A binder for this site on rubrerythrin from Eubacteriales had to cover a helical surface where leucine, isoleucine and phenylalanine lie among acidic and amide side chains. The chemical problem was to shield the nonpolar patches from water while leaving their polar neighbors with partners or solvent. Every structure and binding effect described here was inferred by computation, and none was observed experimentally.

Target sequence: MPDSELDILKTAIVNEMEALQFYILAAQLVKDPETKEAFTFLADEEEMHKDRLTGLYRKIAHNQPVGEVLIEETPSPHIFEPGKAKPESSSLEVSLFHICILMEKASIDFYRQAAENSRREEVKALCRQLADWENSHLEILQRIYDHLKEEWWRQQGFSAA

The starting binder, a 63-residue miniprotein with two helices: MKKKSAEEEIFELFKEFLKIYEKKLEKFRKSKNKIVYRFLEKKIKIVRFFLAIFAEINKSKSK

Folding the sequences together gives this model.
Amino acid sequence: MPDSELDILKTAIVNEMEALQFYILAAQLVKDPETKEAFTFLADEEEMHKDRLTGLYRKIAHNQPVGEVLIEETPSPHIFEPGKAKPESSSLEVSLFHICILMEKASIDFYRQAAENSRREEVKALCRQLADWENSHLEILQRIYDHLKEEWWRQQGFSAA
Amino acid sequence: MKKKSAEEEIFELFKEFLKIYEKKLEKFRKSKNKIVYRFLEKKIKIVRFFLAIFAEINKSKSK
Repeated sequence: MPDSELDILKTAIVNEMEALQFYILAAQLVKDPETKEAFTFLADEEEMHKDRLTGLYRKIAHNQPVGEVLIEETPSPHIFEPGKAKPESSSLEVSLFHICILMEKASIDFYRQAAENSRREEVKALCRQLADWENSHLEILQRIYDHLKEEWWRQQGFSAA
Repeated sequence: MKKKSAEEEIFELFKEFLKIYEKKLEKFRKSKNKIVYRFLEKKIKIVRFFLAIFAEINKSKSK
């Protein structure tokens, strides 16, 4: 049904806008320059996702061809190197990364389910692409989070084992 | 008026997200499209978890 796919796309657009707002504020919260750059990068990526979804939404809502929007989606050339990030091992920063990871997991699941249940190939293709893109973000965040937890343990004196 | 810190802004943002998500959840409660409903349920749980953590951190700082 067109209404169901439009509801999915509208929900996705709002989700990307909310993620964008969150990552901008998270970048302001953290003090480490490399961590700020990571959140700024994620914010830029979410804005791109929002723009692609908005384009597809408008074409479907106005009964327009949608093929060019999907064709111009390229793999991200920006590969963030999490090994340079040195976030503070404070309770707030640990929780911030944990929340980011949970939100990315929810988005991945949402996009995968949306791709499986859409009847339009353009929507399926974009949602699959977005799920893969968000999964790469999850991997970056997970590596930083694991490193942060390891440093927290080391500061508490447990890492000797 | 004092300017809000980034911490306070994130906290207020998540409180606004929670209000929005709860309203949208009710809209989709009767929908046959369970994908949006389940997604909103997950987001509500995550936001509530964050708000609880943030409140505990602020209690520690005020002492």

Each trial made replacements in the binder and was compared with the parent sequence, meaning the best design up to that point.

Trial 1, F28Y+F50A, was computed to be strongly favorable and became the parent sequence. In the first helix, F28 had rested against target D7, while Y28 only grazed D7 and T11. In the second, A50 still reached target I99, as F50 had. The smaller side chain may have let the helix seat better, although neither replacement was tested alone. Binder S5 and A6 also gained contacts with the target's K86–E88 stretch.

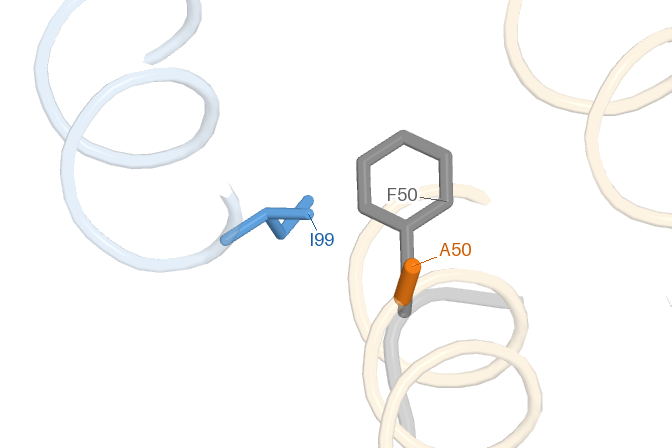
F50A near target I99, with the old binder laid onto the new pose, the old side chain gray, the new one orange and target residues blue. These views use one predicted model apiece and draw its polar contacts as dashes; the discussion ignores those that don't recur across predictions.

In trial 2, E7Q+F39W was computed to be unfavorable. Binder E7, early in the first helix, had hydrogen-bonded to the backbone of target E88 and S89; in the shifted pose, Q7 met L29 instead. On the second helix, W39 kept target T11, N15 and F110 but lost A106, so the larger ring may have fitted less well.

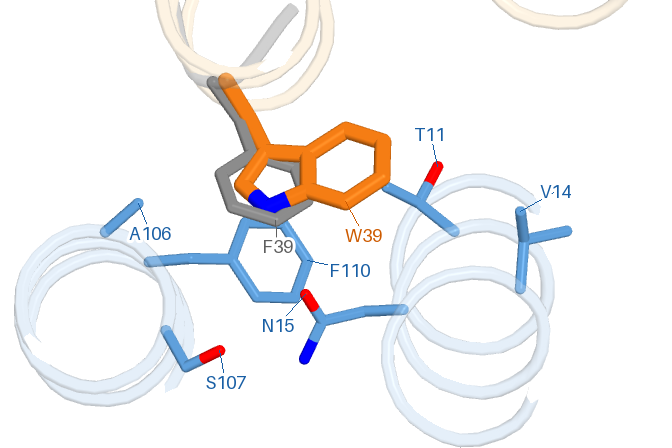
F39W among target T11, N15, A106 and F110.

F17R+K42H, in trial 3, was also computed to be unfavorable. Midway along the first helix, R17 stayed against target E18 and hydrogen-bonded to Q21, but gave up the phenyl ring's contact with P75. H42, on the second helix, kept target A106 without the lysine's salt bridge to D109. Either loss could have contributed.

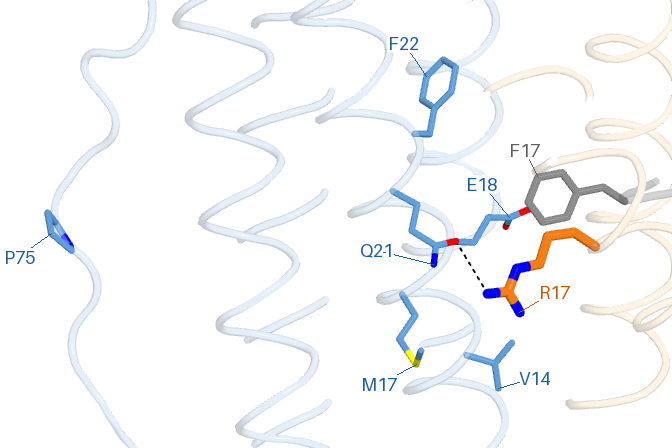
F17R beside target E18, Q21 and P75.

Trial 4 introduced I10L+K42T, computed to be neutral. L10 remained a nonpolar contact on the first helix, keeping target L29 and exchanging F80 for L25 and L96. T42 hardly reached target A106 and made no salt bridge, suggesting that the bridge was dispensable unless the leucine compensated.

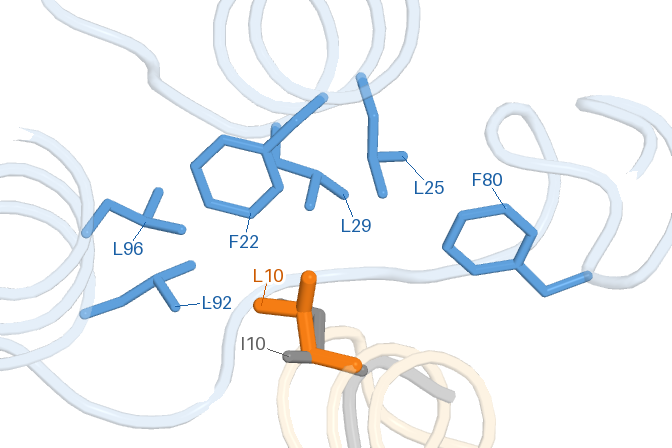
I10L near target L25, L29, F80 and L96.

For trial 5, E7R+E16M, the computed effect was again neutral. R7 left the target's P87–S89 stretch and L92 for L29, and M16 lost the glutamate's marginal contact with target S76. The backbone hydrogen bonds of E7 thus seemed expendable, which shifted suspicion for trial 2 toward F39W.

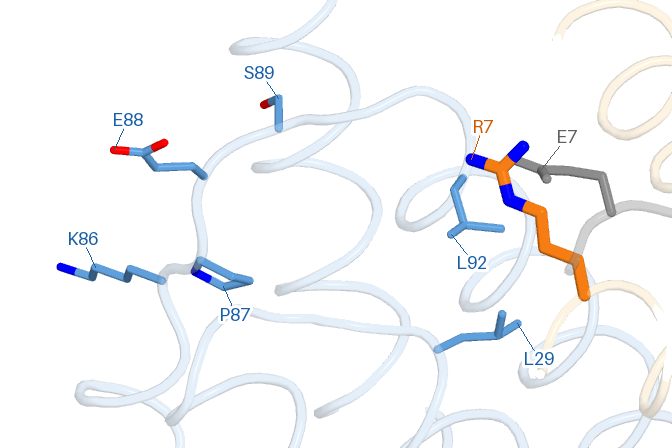
E7R with target L29, P87, E88, S89 and L92.

The pair in trial 6, E16R+F49W, made no appreciable computed difference. R16 had no lasting target partner. On the second helix, W49 kept the phenylalanine's contacts with target H98 and L102 and added I99, so this patch apparently had room for a larger ring without rewarding it.

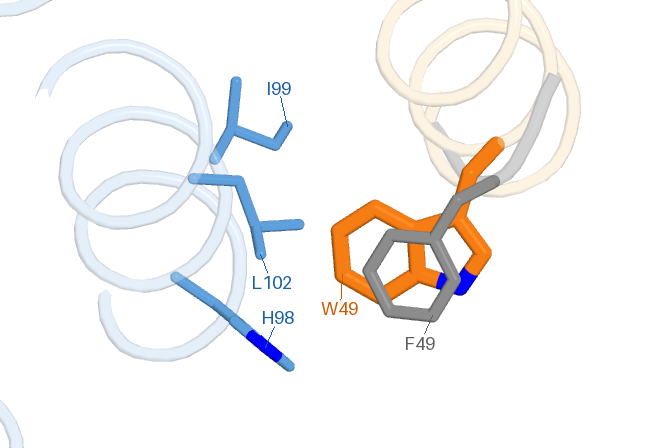
F49W against target H98, I99 and L102.

Trial 7 combined A6F+E7L and was computed to be unfavorable. Binder A6 had touched target L29, A85 and P87 and made a backbone hydrogen bond with K86. F6 lay against Q28 and L29 instead, while L7 only brushed L29 and L92. The added nonpolar bulk may have been poorly buried as the pose moved.

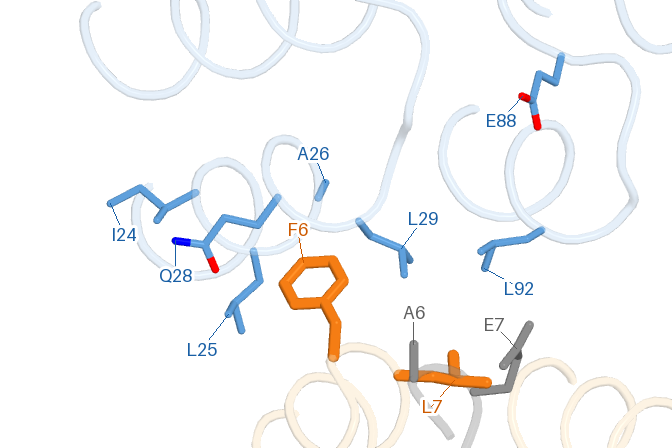
A6F+E7L near target Q28, L29, E88 and L92.

With I35Y+F54A, trial 8 gave an unfavorable computed result. Near the start of the second helix, Y35 retained target F110, Q113 and N117 and added A114. Farther along, A54 lost the ring's contacts with target L92, S95 and I99. Uncovering that largely nonpolar patch was a plausible cost, though the tyrosine could have shared responsibility.

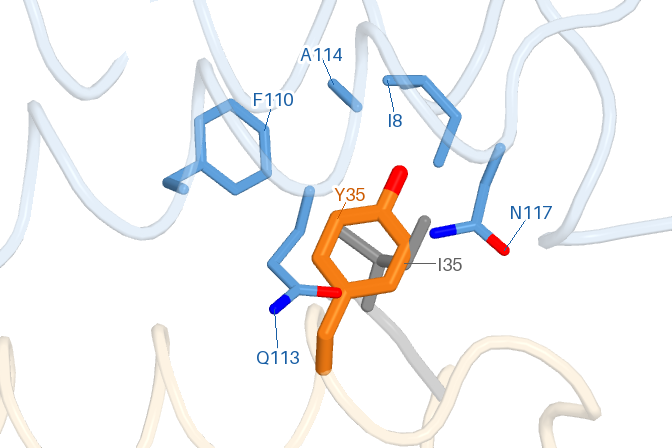
I35Y beside target F110, Q113, A114 and N117.

A6G+K27G was computed to be neutral in trial 9. G6 kept only a faint contact with target L29, and G27, late in the first helix, lost the lysine's slight contact with target E73. Glycine generally weakens helices, but these peripheral positions seemed to tolerate it.

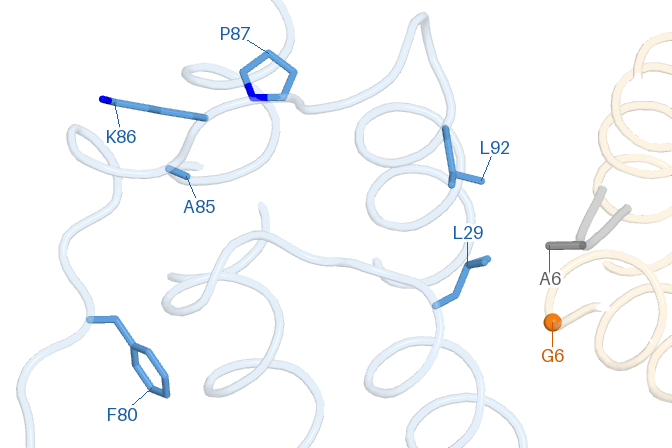
A6G near target L29, A85, K86 and P87.

In trial 10, A6T+V36K was computed to be strongly unfavorable. Of the alanine's target partners, T6 kept only L29. On the second helix, V36 had lain against target I8 and T11; K36 kept T11 and formed a salt bridge with D7, but left I8. Since glycine at position 6 had shed similar contacts harmlessly, putting a charge in the valine's nonpolar seat seemed the likelier cause.

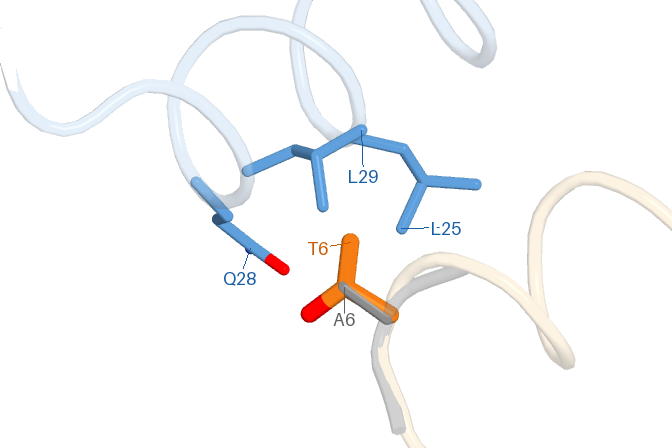
A6T near target L25, Q28 and L29, with the old binder laid onto the new pose.

Trial 11, F17I+K27P, was computed to be unfavorable. Like the earlier arginine, I17 kept target E18 and lost P75, consistent with a need for the ring's reach. P27 made no lasting target contact and, lacking a backbone NH, may also have distorted the first helix.

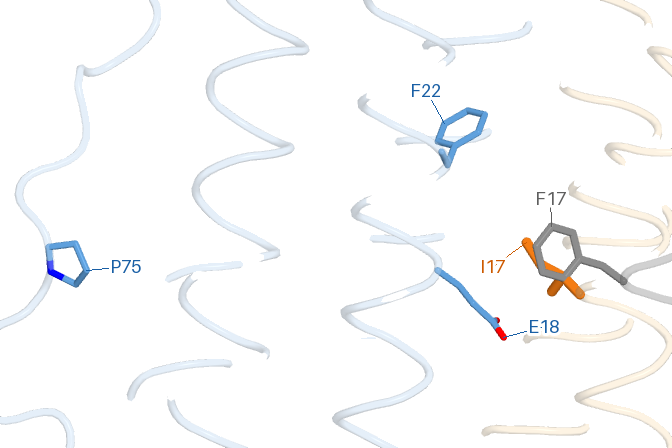
F17I with target E18, F22 and P75.

For L13Y+N33L in trial 12, the computed change was unfavorable. On the first helix, L13 had only skimmed target L25, whereas Y13 reached F22 and P75. In the binder's connecting loop, L33 touched target S4, D7 and I8 but could not reproduce the asparagine's hydrogen bond to the S4 backbone. That loss may have outweighed the added packing.

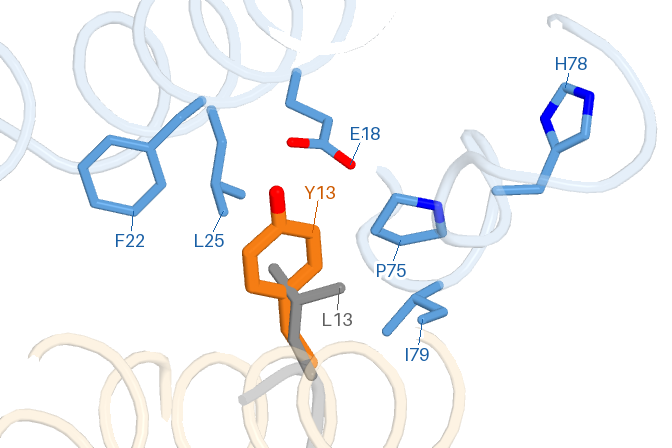
L13Y among target F22, L25 and P75.

Trial 13 brought E16K+F54Y, computed to be neutral. K16 grazed target Q21 in place of S76, and Y54 kept target L92 while losing S95 and I99. Set beside the alanine variant, this suggested that a ring reaching L92 could suffice.

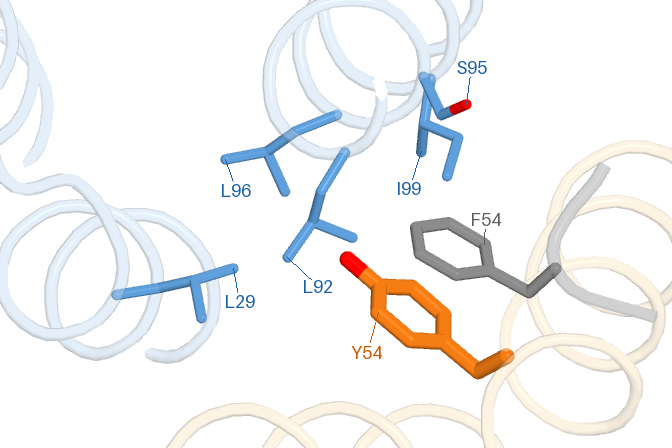
F54Y near target L92, S95 and I99.

E7N+I46P, the pair in trial 14, was computed to be strongly unfavorable. No reliable pose emerged, so new contacts could not be assigned. Binder I46 had covered target L102 and M103 from the middle of the second helix, where proline would be expected to disrupt the backbone. This seemed more consequential than replacing E7, given the tolerated arginine there.

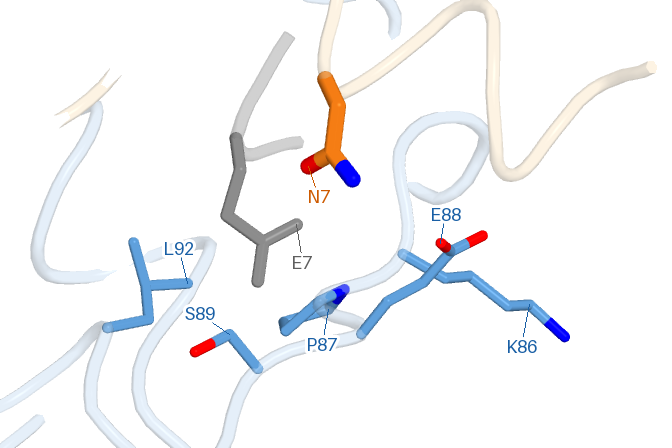
E7N with target K86, P87, E88, S89 and L92, the variant laid onto the earlier design's pose.

In trial 15, I10V+F49Y left the computed outcome essentially unchanged. The shorter V10 met target L25 instead of L29 and F80. Y49 kept target H98 and L102 and added a hydrogen bond to H98, with no net gain for the pair.

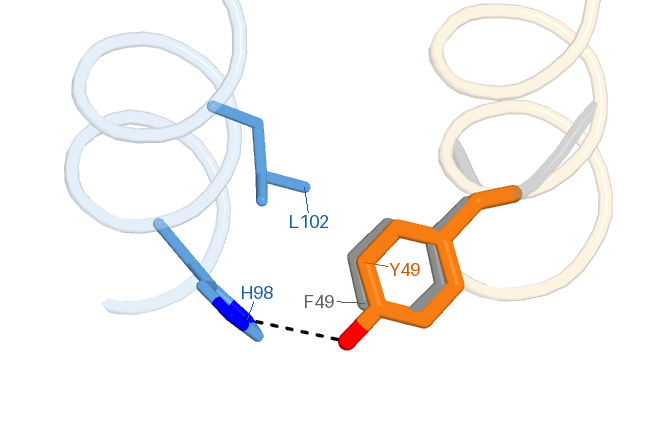
F49Y beside target H98 and L102.

Trial 16, E16D+R38N, was computed to be favorable and was carried forward. D16 grazed target P75 instead of S76, and neither arginine nor asparagine at binder position 38 had a lasting target partner. Elsewhere, binder I10 gained target F22, L13 gained Q21 and F22, and S5 and A6 lost contacts with the target's K86–E88 stretch. Similar shifts had accompanied neutral and unfavorable trials, so the contacts did not explain the gain.

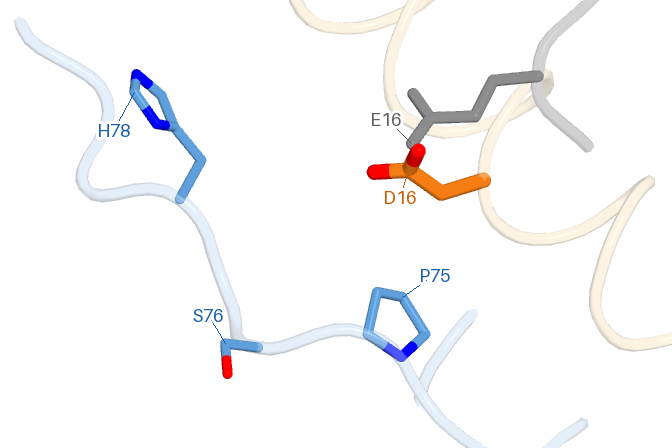
E16D near target P75, S76 and H78.

The best design overall carried E16D+F28Y+R38N+F50A. It was computed to be strongly favorable relative to the start, with a confidently predicted interface.

Final sequence: MKKKSAEEEIFELFKDFLKIYEKKLEKYRKSKNKIVYNFLEKKIKIVRFALAIFAEINKSKSK

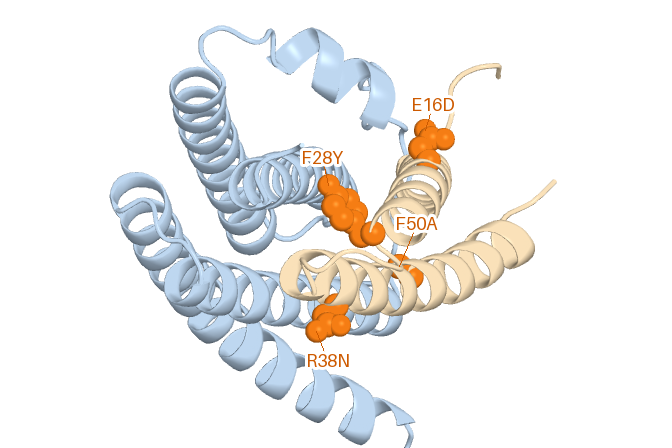
The final complex, with the target pale blue, the binder pale orange and side chains that differ from the start shown as orange spheres.

The predictions favored two unbroken helices with nonpolar side chains fitted to the target, although paired replacements left individual preferences tentative. On the binder's first helix, aliphatic I10 and L13 covered target F22 and L25, F14 joined them at F22, and the F17 ring reached P75. On the second, the favored set was I35 and F39 around target F110, a small nonpolar V36 at I8, I46 at L102 and M103, a small A50 at I99, and aromatic rings at 49 and 54, facing H98 and L92 respectively.

Polar partners completed the modelled interface: binder Y21 and K43 at target E18, K43 also at N15, Y28 at D7, and N33 at the S4 backbone. The best design had aspartate at binder position 16 and asparagine at 38, for reasons that stayed unclear, while the K42 salt bridge and contacts with target K86–S89 appeared optional. The predictions argued against proline within either helix, lysine at 36, tryptophan at 39, removing the rings at 17 or 54, and adding nonpolar bulk at 6 and 7 or at 13 and 33.